Fitting a minibinder to the loops of an Algoriphagus protein

A site made mostly of loops poses an awkward chemical problem. Exposed backbone groups lie among greasy side chains, and a binder must cover the nonpolar surface while compensating any polar groups that it strips of water. The target here, a carboxypeptidase regulatory-like domain-containing protein from Algoriphagus, presented such a site. All structures and effects described below were computational predictions, not measurements.

Target sequence: MSSKIILALLLIPILMTNSCKPPLSDGQGIQGKVTWLEGNQMPMISEDGKSSEVNPKGVPAERMLLFYPLTNLSDAAREGALFSRVKGEPIDSVQSDADGKYSIQLVPGTYSVFVKEKEGLFANMFDGNGSIQPVVVKKAEWTTLDIIINYKAFF

Starting minibinder, 70 residues: QKELKKMYQEFKKNDPEIYNTLYFFNNLNFKSEEDEKKFLKNFKKEFVKKYSEEAWEKFLKTYRLRKELQ

Modelled complex:
């Protein structure tokens, strides 16, 4: 009973191609959530001995995301915590919604992902070669990228 | 925390470009410790060319203290 039933159940999901997942389209791209984090992220003790903490989880954020060809630090200029200029032009862009969620279809390739802020472009993930927020899009696959915008947070 | 704030304010007063760089590094993430090590090795080359080995050691100490608090 158990072995035959287990094998049949595993095969049935493969044969049933209808989606029970969220409404991501077929094809390929990037999807995820954008979160805004600011303020003092260190625990602090007030004068009366009670702890005063900022919520470390942050809040969902509506932001424009820009998808550049893979970009190196050598091809970008910084002003403080943000990039003031990035060589080239974005390939595409998407706005996150009120829950911070976003999805965008992209052709396969490697991208650098920036968040458009009022005073510049934000990215905080790097590889060892100096690539800025590198993300690989593979054919027929959705890549998850969750972004925490934290340049106004301190630890 | 108090020590780290002093180190940042000292850079802001004496070396504002280094302060801005520390602020940029404030919340950087890396996929792995290997990526971080390689990134810092390459960044050091450009940093020392522009400033000095002594300035790099102060910068790196400040960065590492920040990471310990995360």
């Amino acid at each position: 009973m158990s072995s035959k039933i287990i094998l049949a159940l595993l095969l049935i999901p493969i044969l049933m191609t209808n989606s029970c997942k969220p409404p991501l389209s077929d094809g390929q791209g990037i999807q995820g959530k954008v979160t805004w984090l600011e303020g003092n992220q260190m625990p602090m003790i007030s004068e009366d001995g009670k702890s005063s903490e900022v919520n470390p989880k942050g809040v969902p954020a509506e932001r424009m995301l820009l998808f550049y060809p893979l970009t190196n630090l050598s091809d970008a200029a910084r002003e403080g915590a943000l990039f003031s200029r990035v060589k080239g032009e974005p390939i595409d862009s998407v706005q996150s919604d009120a829950d911070g969620k976003y999805s965008i279809q992209l052709v396969p390739g490697t991208y650098s992902v920036f968040v458009k802020e009022k005073e510049g472009l934000f990215a905080n993930m790097f590889d060892g070669n100096g690539s800025i927020q590198p993300v690989v899009v593979k054919k027929a696959e959705w890549t998850t990228l969750d972004i925490i915008i934290n340049y106004k947070a301190f630890f | 925390q108090k020590e780290l704030k002093k180190m940042y304010q000292e850079f802001k007063k004496n070396d504002p470009e280094i302060y801005n760089t520390l602020y940029f590094f404030n919340n950087l993430n890396f996929k792995s410790e290997e990526d971080e090590k390689k990134f810092l090795k390459n960044f050091k080359k450009e940093f020392v060319k522009k400033y000095s080995e002594e300035a790099w050691e102060k910068f790196l100490k400040t960065y590492r203290l920040r990471k310990e608090l995360q």

At the start, binder F24 in helix 2 lay against target R78, A81, F83 and F126. In the following loop, binder N29 paired its backbone with those of target N124 and F126. Helix 3 brought D35, K38, F39 and N42 to the region around target G128, while the binder's two ends reached target M42 and F155. Each mutant was built on, and compared with, the best design up to that point, called the baseline. Replacements always refer to the binder.

The first mutant, Y23E, was predicted to bind better than the baseline. The tyrosine in helix 2 had rested on target A81, whereas the glutamate lay against neighboring G80. A smaller, more flexible side chain may have suited this loop, although no new charge pair appeared to explain the gain. Y23E was carried forward.

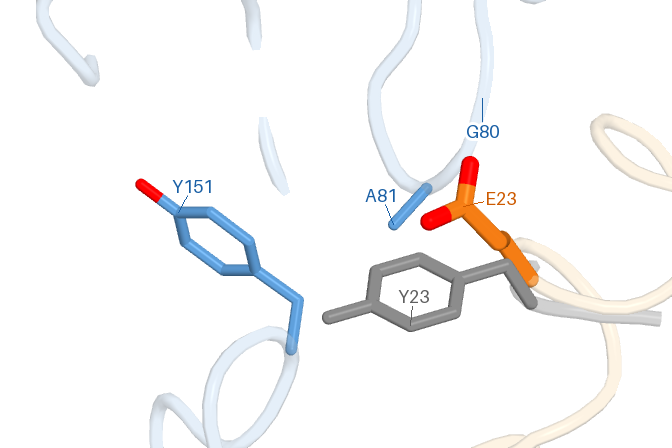
Y23E near target G80, A81 and Y151, with the old side chain in gray, the new one in orange and target residues in blue. Only one of the repeated predictions is pictured each time, with dashes for its possible hydrogen bonds; the description keeps to bonds found in a majority of the models.

N20H+F39H+R66F made the binder far inferior to the baseline in predicted binding, and no reliable complex emerged. Binder N20 had only grazed target E79 and G80, and R66 in helix 4 had leaned on target F155. F39 had more to lose, since it covered target L73, F126 and G130. A polar histidine on that greasy patch was a plausible cause, though it was not tested alone.

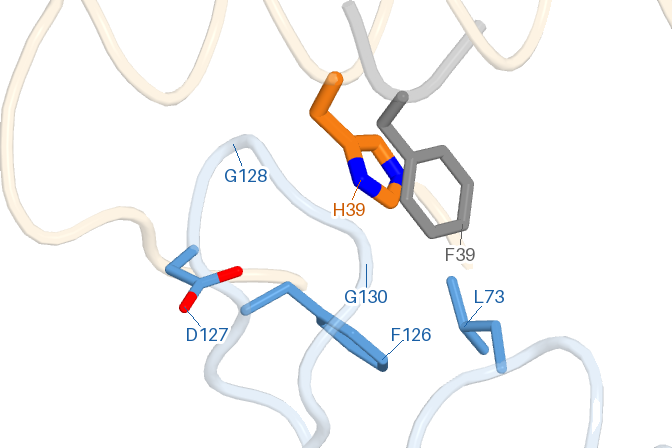
F39H with target L73, F126, G128 and G130.

D35Y+K38Q+L69Y was computed to be unfavorable for binding. In helix 3, D35 had hydrogen-bonded to the backbone of target G128, and K38 to target N129. Their replacements still touched that loop but made neither bond, while binder position 69 remained barely in reach of target F155. The missing polar contacts probably contributed to the decline.

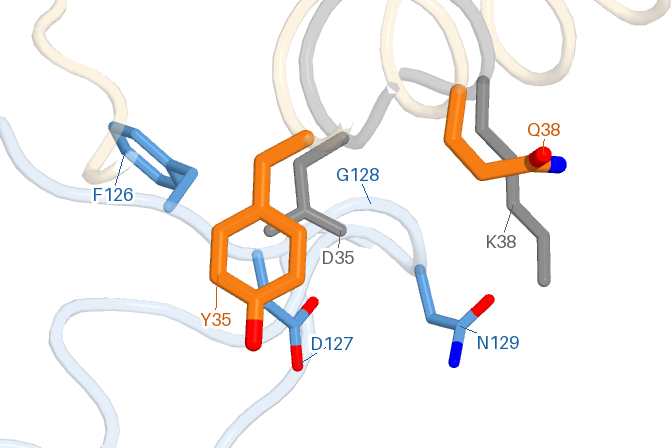
D35Y+K38Q beside target D127, G128 and N129.

Calculations indicated that F24E+N42D strongly disfavored complex formation, leaving the binder without a dependable placement. N42 had scarcely met target G128, but F24 had nestled among target L73, R78, A81, F83 and F126. Even with an arginine nearby, glutamate was probably too costly to bury there in place of an aromatic ring.

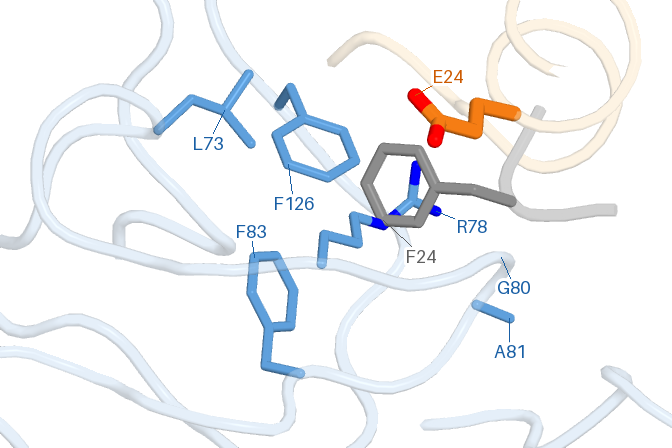
F24E amid target L73, R78, A81, F83 and F126.

With N42L, predicted binding held steady. The leucine in helix 3 settled against target N129, where the asparagine had merely brushed G128, but binder K38 lost its hydrogen bond to N129. The two changes may have canceled. The baseline still carried only Y23E.

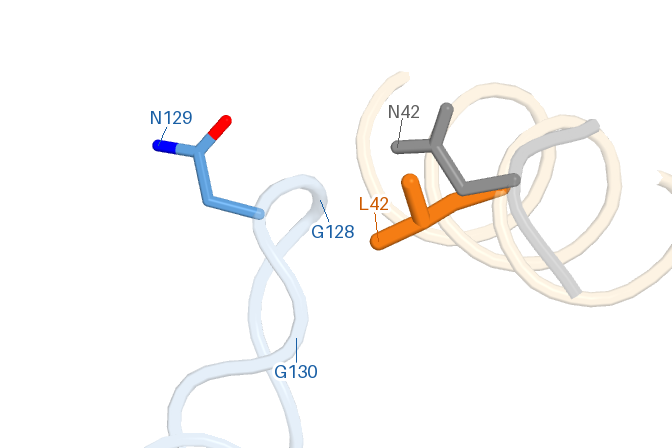
N42L next to target G128, N129 and G130.

The replacements N20H+K38N+F39A+F43Y brought a large impairment in modelled binding, with no trustworthy bound arrangement. Alanine removed the ring that had covered target L73 and F126, and K38N removed the lysine bonded to target N129. Binder N20 and F43 had made little or no contact, so suspicion fell mainly on positions 38 and 39.

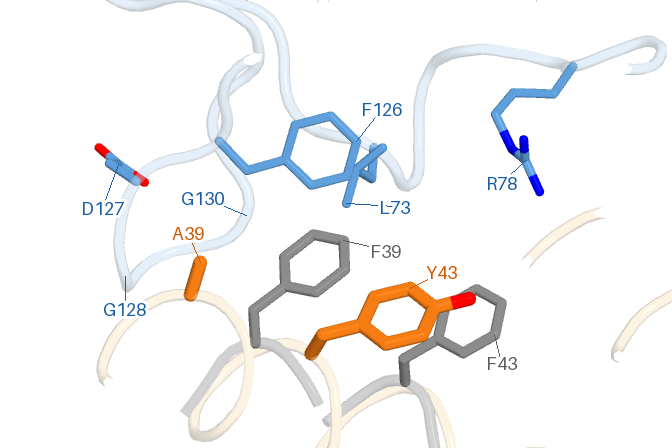
F39A+F43Y with target L73, R78, F126 and G130.

T21L+L28A+N29R gave a better predicted interface than the baseline. In helix 2, L21 lay against target R78, which threonine had hardly reached; the hydrocarbon stem of an arginine can be a good partner for leucine. In the binder loop, A28 still touched target F126, and R29 preserved both the backbone pairing and the contact with target M125. Binder F39 lost contact with F126. The added packing at position 21 was one possible source of the gain, and all three replacements were kept.

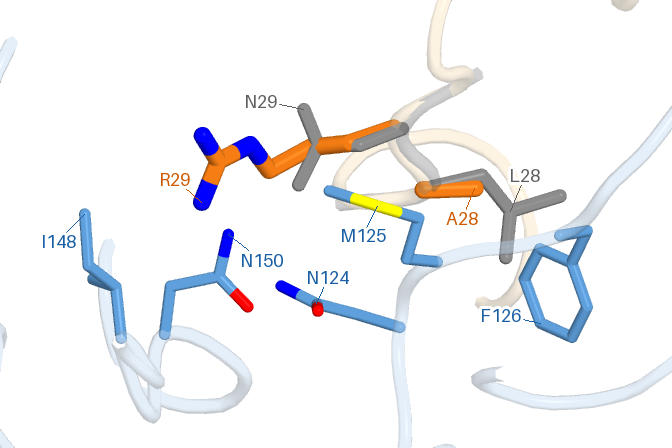
L28A+N29R alongside target N124, M125 and F126.

N20L left the binder on par with the new baseline in expected binding. The backbone of N20 had by then formed a hydrogen bond to target R78, whereas leucine made no lasting contact. That bond was apparently dispensable in this setting, but with nothing gained, asparagine stayed.

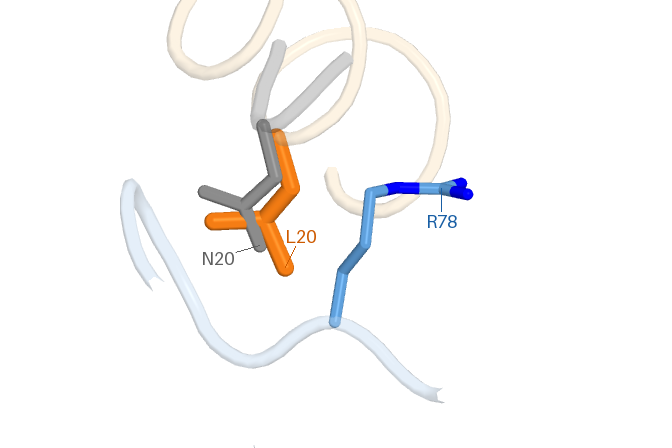
N20L near target R78.

N27A+K31P was predicted to be highly favorable. At the end of helix 2, N27 had engaged target N150 through both side chain and backbone. A27 bonded through its backbone to target N124 as well as N150, and touched Y151. In the loop, P31 lay on target M125 as the lysine had. Elsewhere, binder N20 gained hydrogen bonds to target R78, E79 and G80, although F24 lost contact with target A81 and F83, and F39 with target G128. Alanine may have let the backbone seat more closely, and proline may have stiffened the loop. Their effects were not separated, and both entered the baseline.

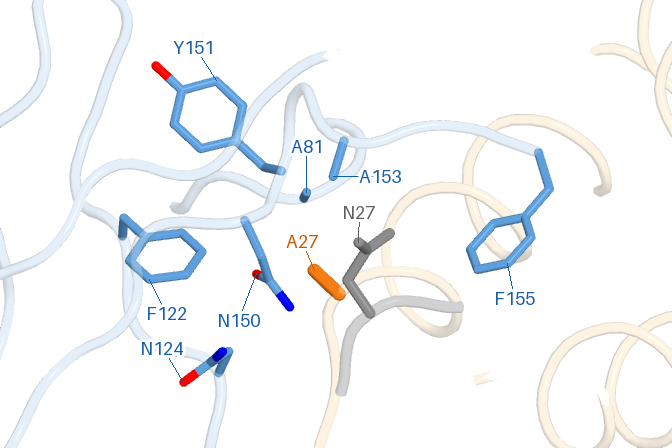
N27A among target N124, N150 and Y151.

According to the calculations, N26L+F39Y strongly disfavored the complex. L26 in helix 2 traded a hydrogen bond to the backbone of target A153 for contact with F155. Y39 still met target L73 and F126 but no longer G130. The binder shifted, and its N20 lost the bonds to target R78 and E79. A tyrosine hydroxyl needs both room and a polar partner, and may have lacked them here, though N26L could also have contributed.

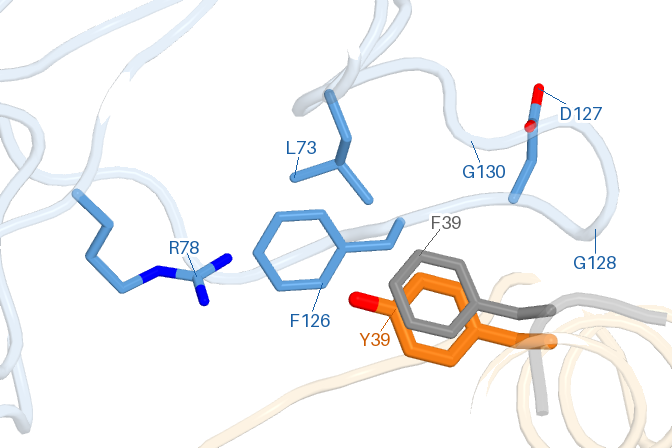
F39Y beside target L73, F126 and G130.

With F24V+A27Y+F30V, predicted binding weakened sharply, and the binder could not be placed with confidence. Both phenylalanines had rested on target F126, and the backbone of A27 had bonded to target N124 and N150. The mutant presumably removed bulk where it was useful and added it where space was tight.

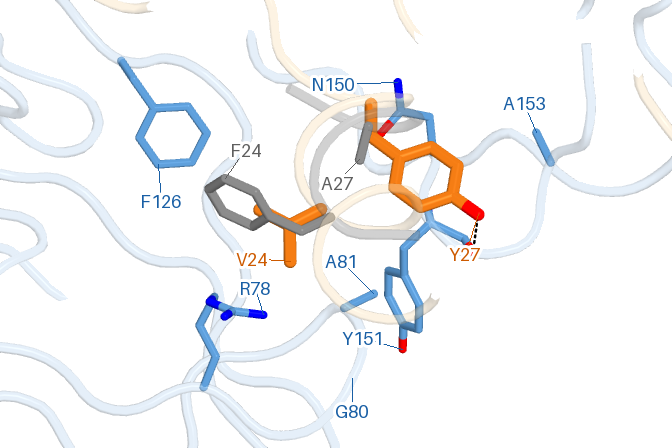
F24V+A27Y with target R78, F126, N150 and Y151.

The binder next received Q1S+N42L+E46D+R66F, and computed binding was enhanced. S1 gave up packing on target M42 and only skimmed P43, M44 and I45. L42 met target N129, position 46 in helix 3 stayed out of contact, and F66 lay on target F154 where arginine had lain on F155. Binder F24, F43 and Q70 gained contacts with target A81, L73 and F154, respectively, while E23 loosened from target G80 and N26 lost its bond to target A153. Broader nonpolar packing may have helped, but N42L alone had been neutral earlier, and no single replacement could be credited. All four were carried forward.

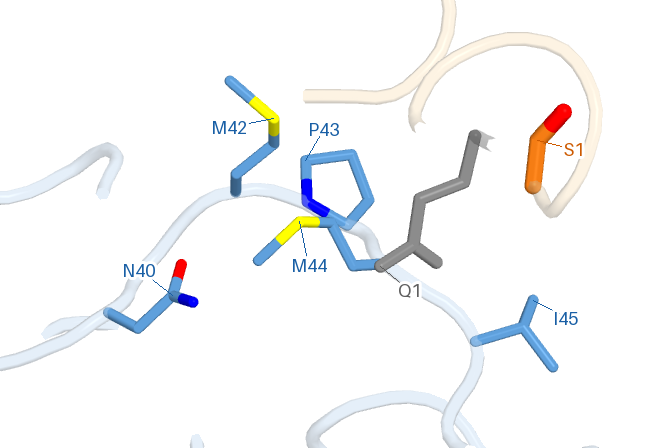
Q1S near target M42, P43, M44 and I45.

The predicted interface of F24H+N26Y+L69N was far worse than that of the baseline. H24 found target L82, F83 and the backbone of G80 but let go of F126. Y26 bonded to the backbone of target Y151 and lay against F154 and F155, while position 69 remained out of contact. Binder N20, F43 and F66 lost their links to target R78, L73 and F154, respectively. The new contacts evidently did not make up for those lost, perhaps especially the one between binder F24 and target F126.

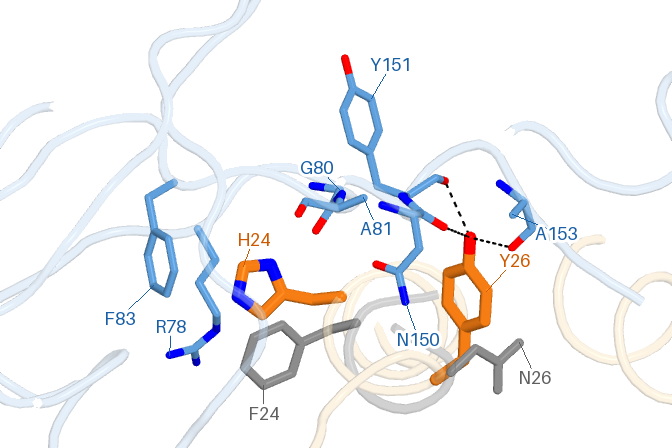
F24H+N26Y with target R78, G80, A81, F83 and Y151.

R29W+L69F gave a binder predicted to match the baseline. W29 kept the backbone pairing with target N124 and F126 and added packing on N124, and F69 in helix 4 reached target P43, where leucine had made no steady contact. The extra aromatic surface brought no net benefit and was not retained.

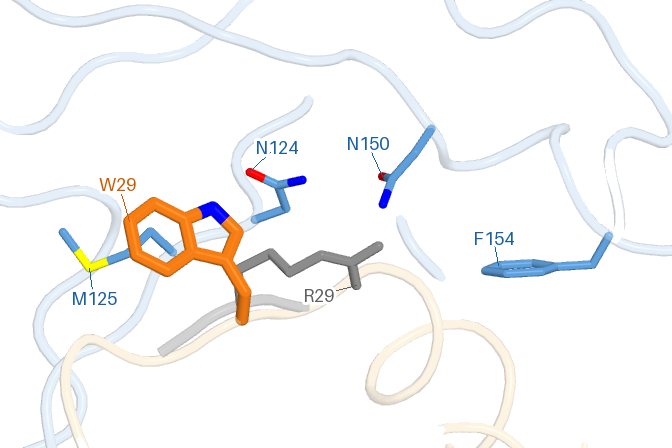
R29W alongside target N124, M125, N150 and F154.

F43I+F66L had no appreciable effect on modelled binding. The two phenylalanines had touched target L73 and F154, respectively, and neither smaller residue held a contact. Meanwhile, binder E23 and N26 recovered their interactions with target G80 and A153, and L69 reached target F155. The rim of the interface seemed able to trade one set of contacts for another. The baseline was unchanged.

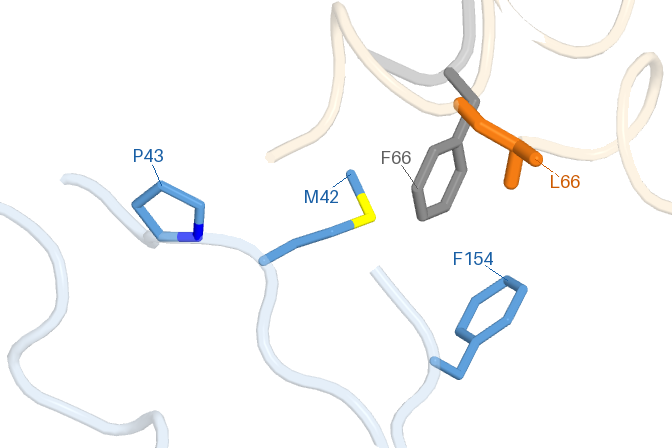
F66L near target M42, P43 and F154.

Calculations showed E23W+F39Y+L42V to be strongly detrimental to complex formation. Binder position 23 moved from the fringe of target G80 and A81 onto F154, V42 failed to reach target N129, and Y39 again lost target G130. The whole binder shifted, and its N20 lost the bonds to target R78 and G80. A second displaced complex containing F39Y strengthened the case against the hydroxyl without isolating it.

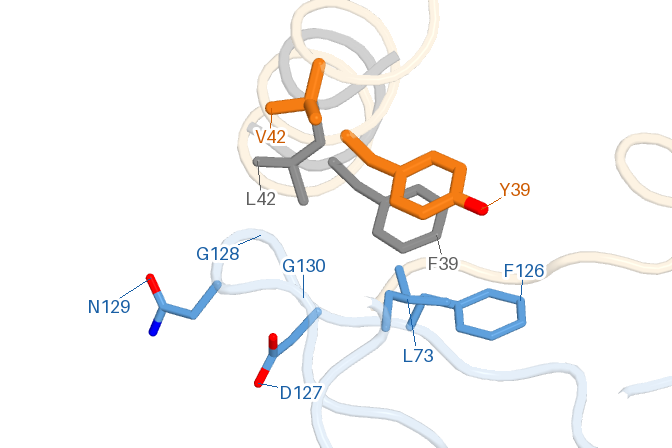
F39Y+L42V beside target L73, F126, N129 and G130.

With N20D+R29S, expected binding stayed level. D20 formed a salt bridge with target R78 and kept the bond to G80, yet the mutant gained nothing, perhaps because an exposed charge pair competes with water. S29 exchanged packing on target M125 for another bond to N124 and retained the backbone pairing. Asparagine, arginine, tryptophan and serine had all supported that pairing, suggesting that the main chain mattered most at position 29. Neither replacement was adopted.

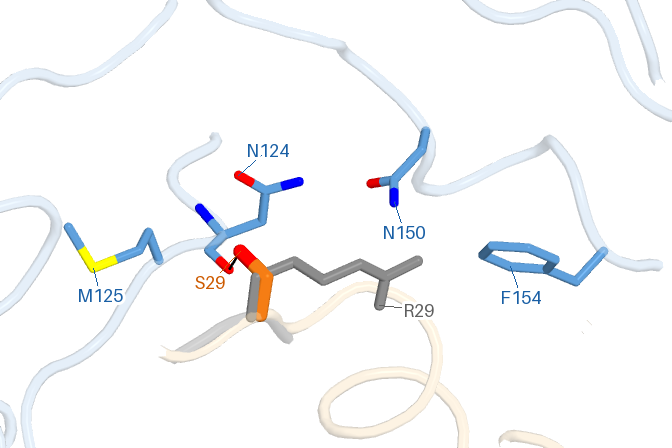
R29S next to target N124, M125 and N150.

Q70E was predicted to have no real effect. The binder's terminal glutamine had rested on target F154, whereas glutamate only brushed P43 and F154. Chain ends are often mobile, and this contact probably contributed little. Glutamine remained.

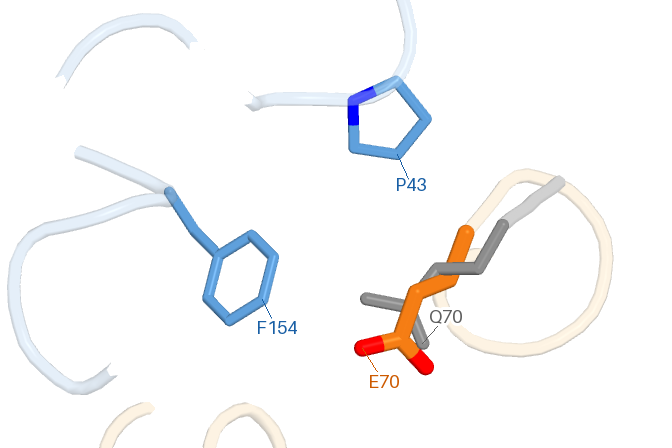
Q70E near target P43 and F154.

K2H+F39V+F43M+F66Y produced no net change in computed binding. H2 in helix 1 and Y66 made no steady contacts, giving up target I45 and F154. V39 only lightly touched the patch around target L73 and F126, and M43 left target L73 to graze R78. Binder F24 picked up L73, which may have compensated. The contacts did not fully explain this tolerance, but a ring at position 39 was evidently not essential in this combination. The mutant was not kept.

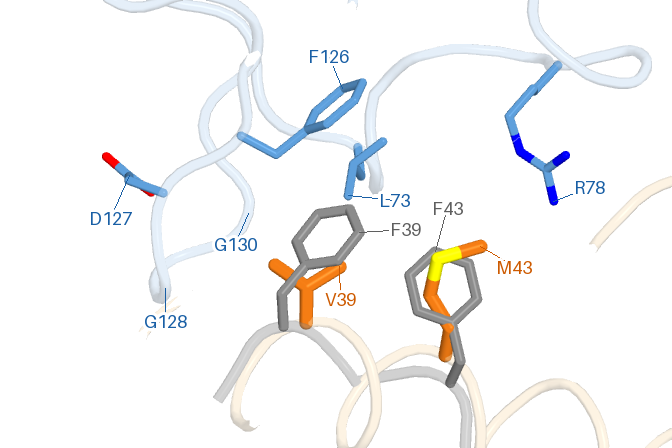
F39V+F43M with target L73, R78, F126 and G128.

The best design overall was therefore the baseline carrying Q1S+T21L+Y23E+N27A+L28A+N29R+K31P+N42L+E46D+R66F. It was predicted to bind far better than the starting design, with a confidently modelled interface.

Final sequence: SKELKKMYQEFKKNDPEIYNLLEFFNAARFPSEEDEKKFLKLFKKDFVKKYSEEAWEKFLKTYRLFKELQ

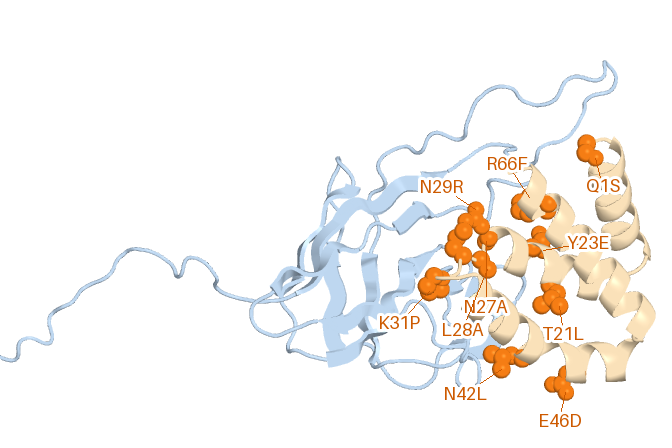
The final complex, with the target in pale blue, the binder in pale orange and side chains that differ from the start as orange spheres.

Taken together, the predictions favored a binder that paired its backbone with target N124 and F126 and surrounded the F126 ring with nonpolar side chains, here F24, A28, F30 and F39. Binder position 29 supplied the pairing and accepted very different side chains. Alanine at 27, bonding through its backbone to target N124 and N150, gave the largest gain in combination with proline at 31. Phenylalanine was the safest choice at 24, since every mutant with glutamate, valine or histidine there fared far worse. Position 39 appeared to need a nonpolar side chain of some size: valine was tolerated once, whereas histidine, alanine and tyrosine accompanied large losses. These preferences were all inferred from combined replacements.

Around that core, the predictions favored keeping a hydrogen-bonding partner such as binder D35 for the backbone of target G128, and glutamate over tyrosine at binder position 23. Leucines at 21 and 42 belonged to improved mutants, while positions 20, 43, 66, 69 and 70 allowed some variation. The changes to avoid were polar groups at 24 or 39, a bulky residue at 27, and new contacts at the rim that came at the expense of the core.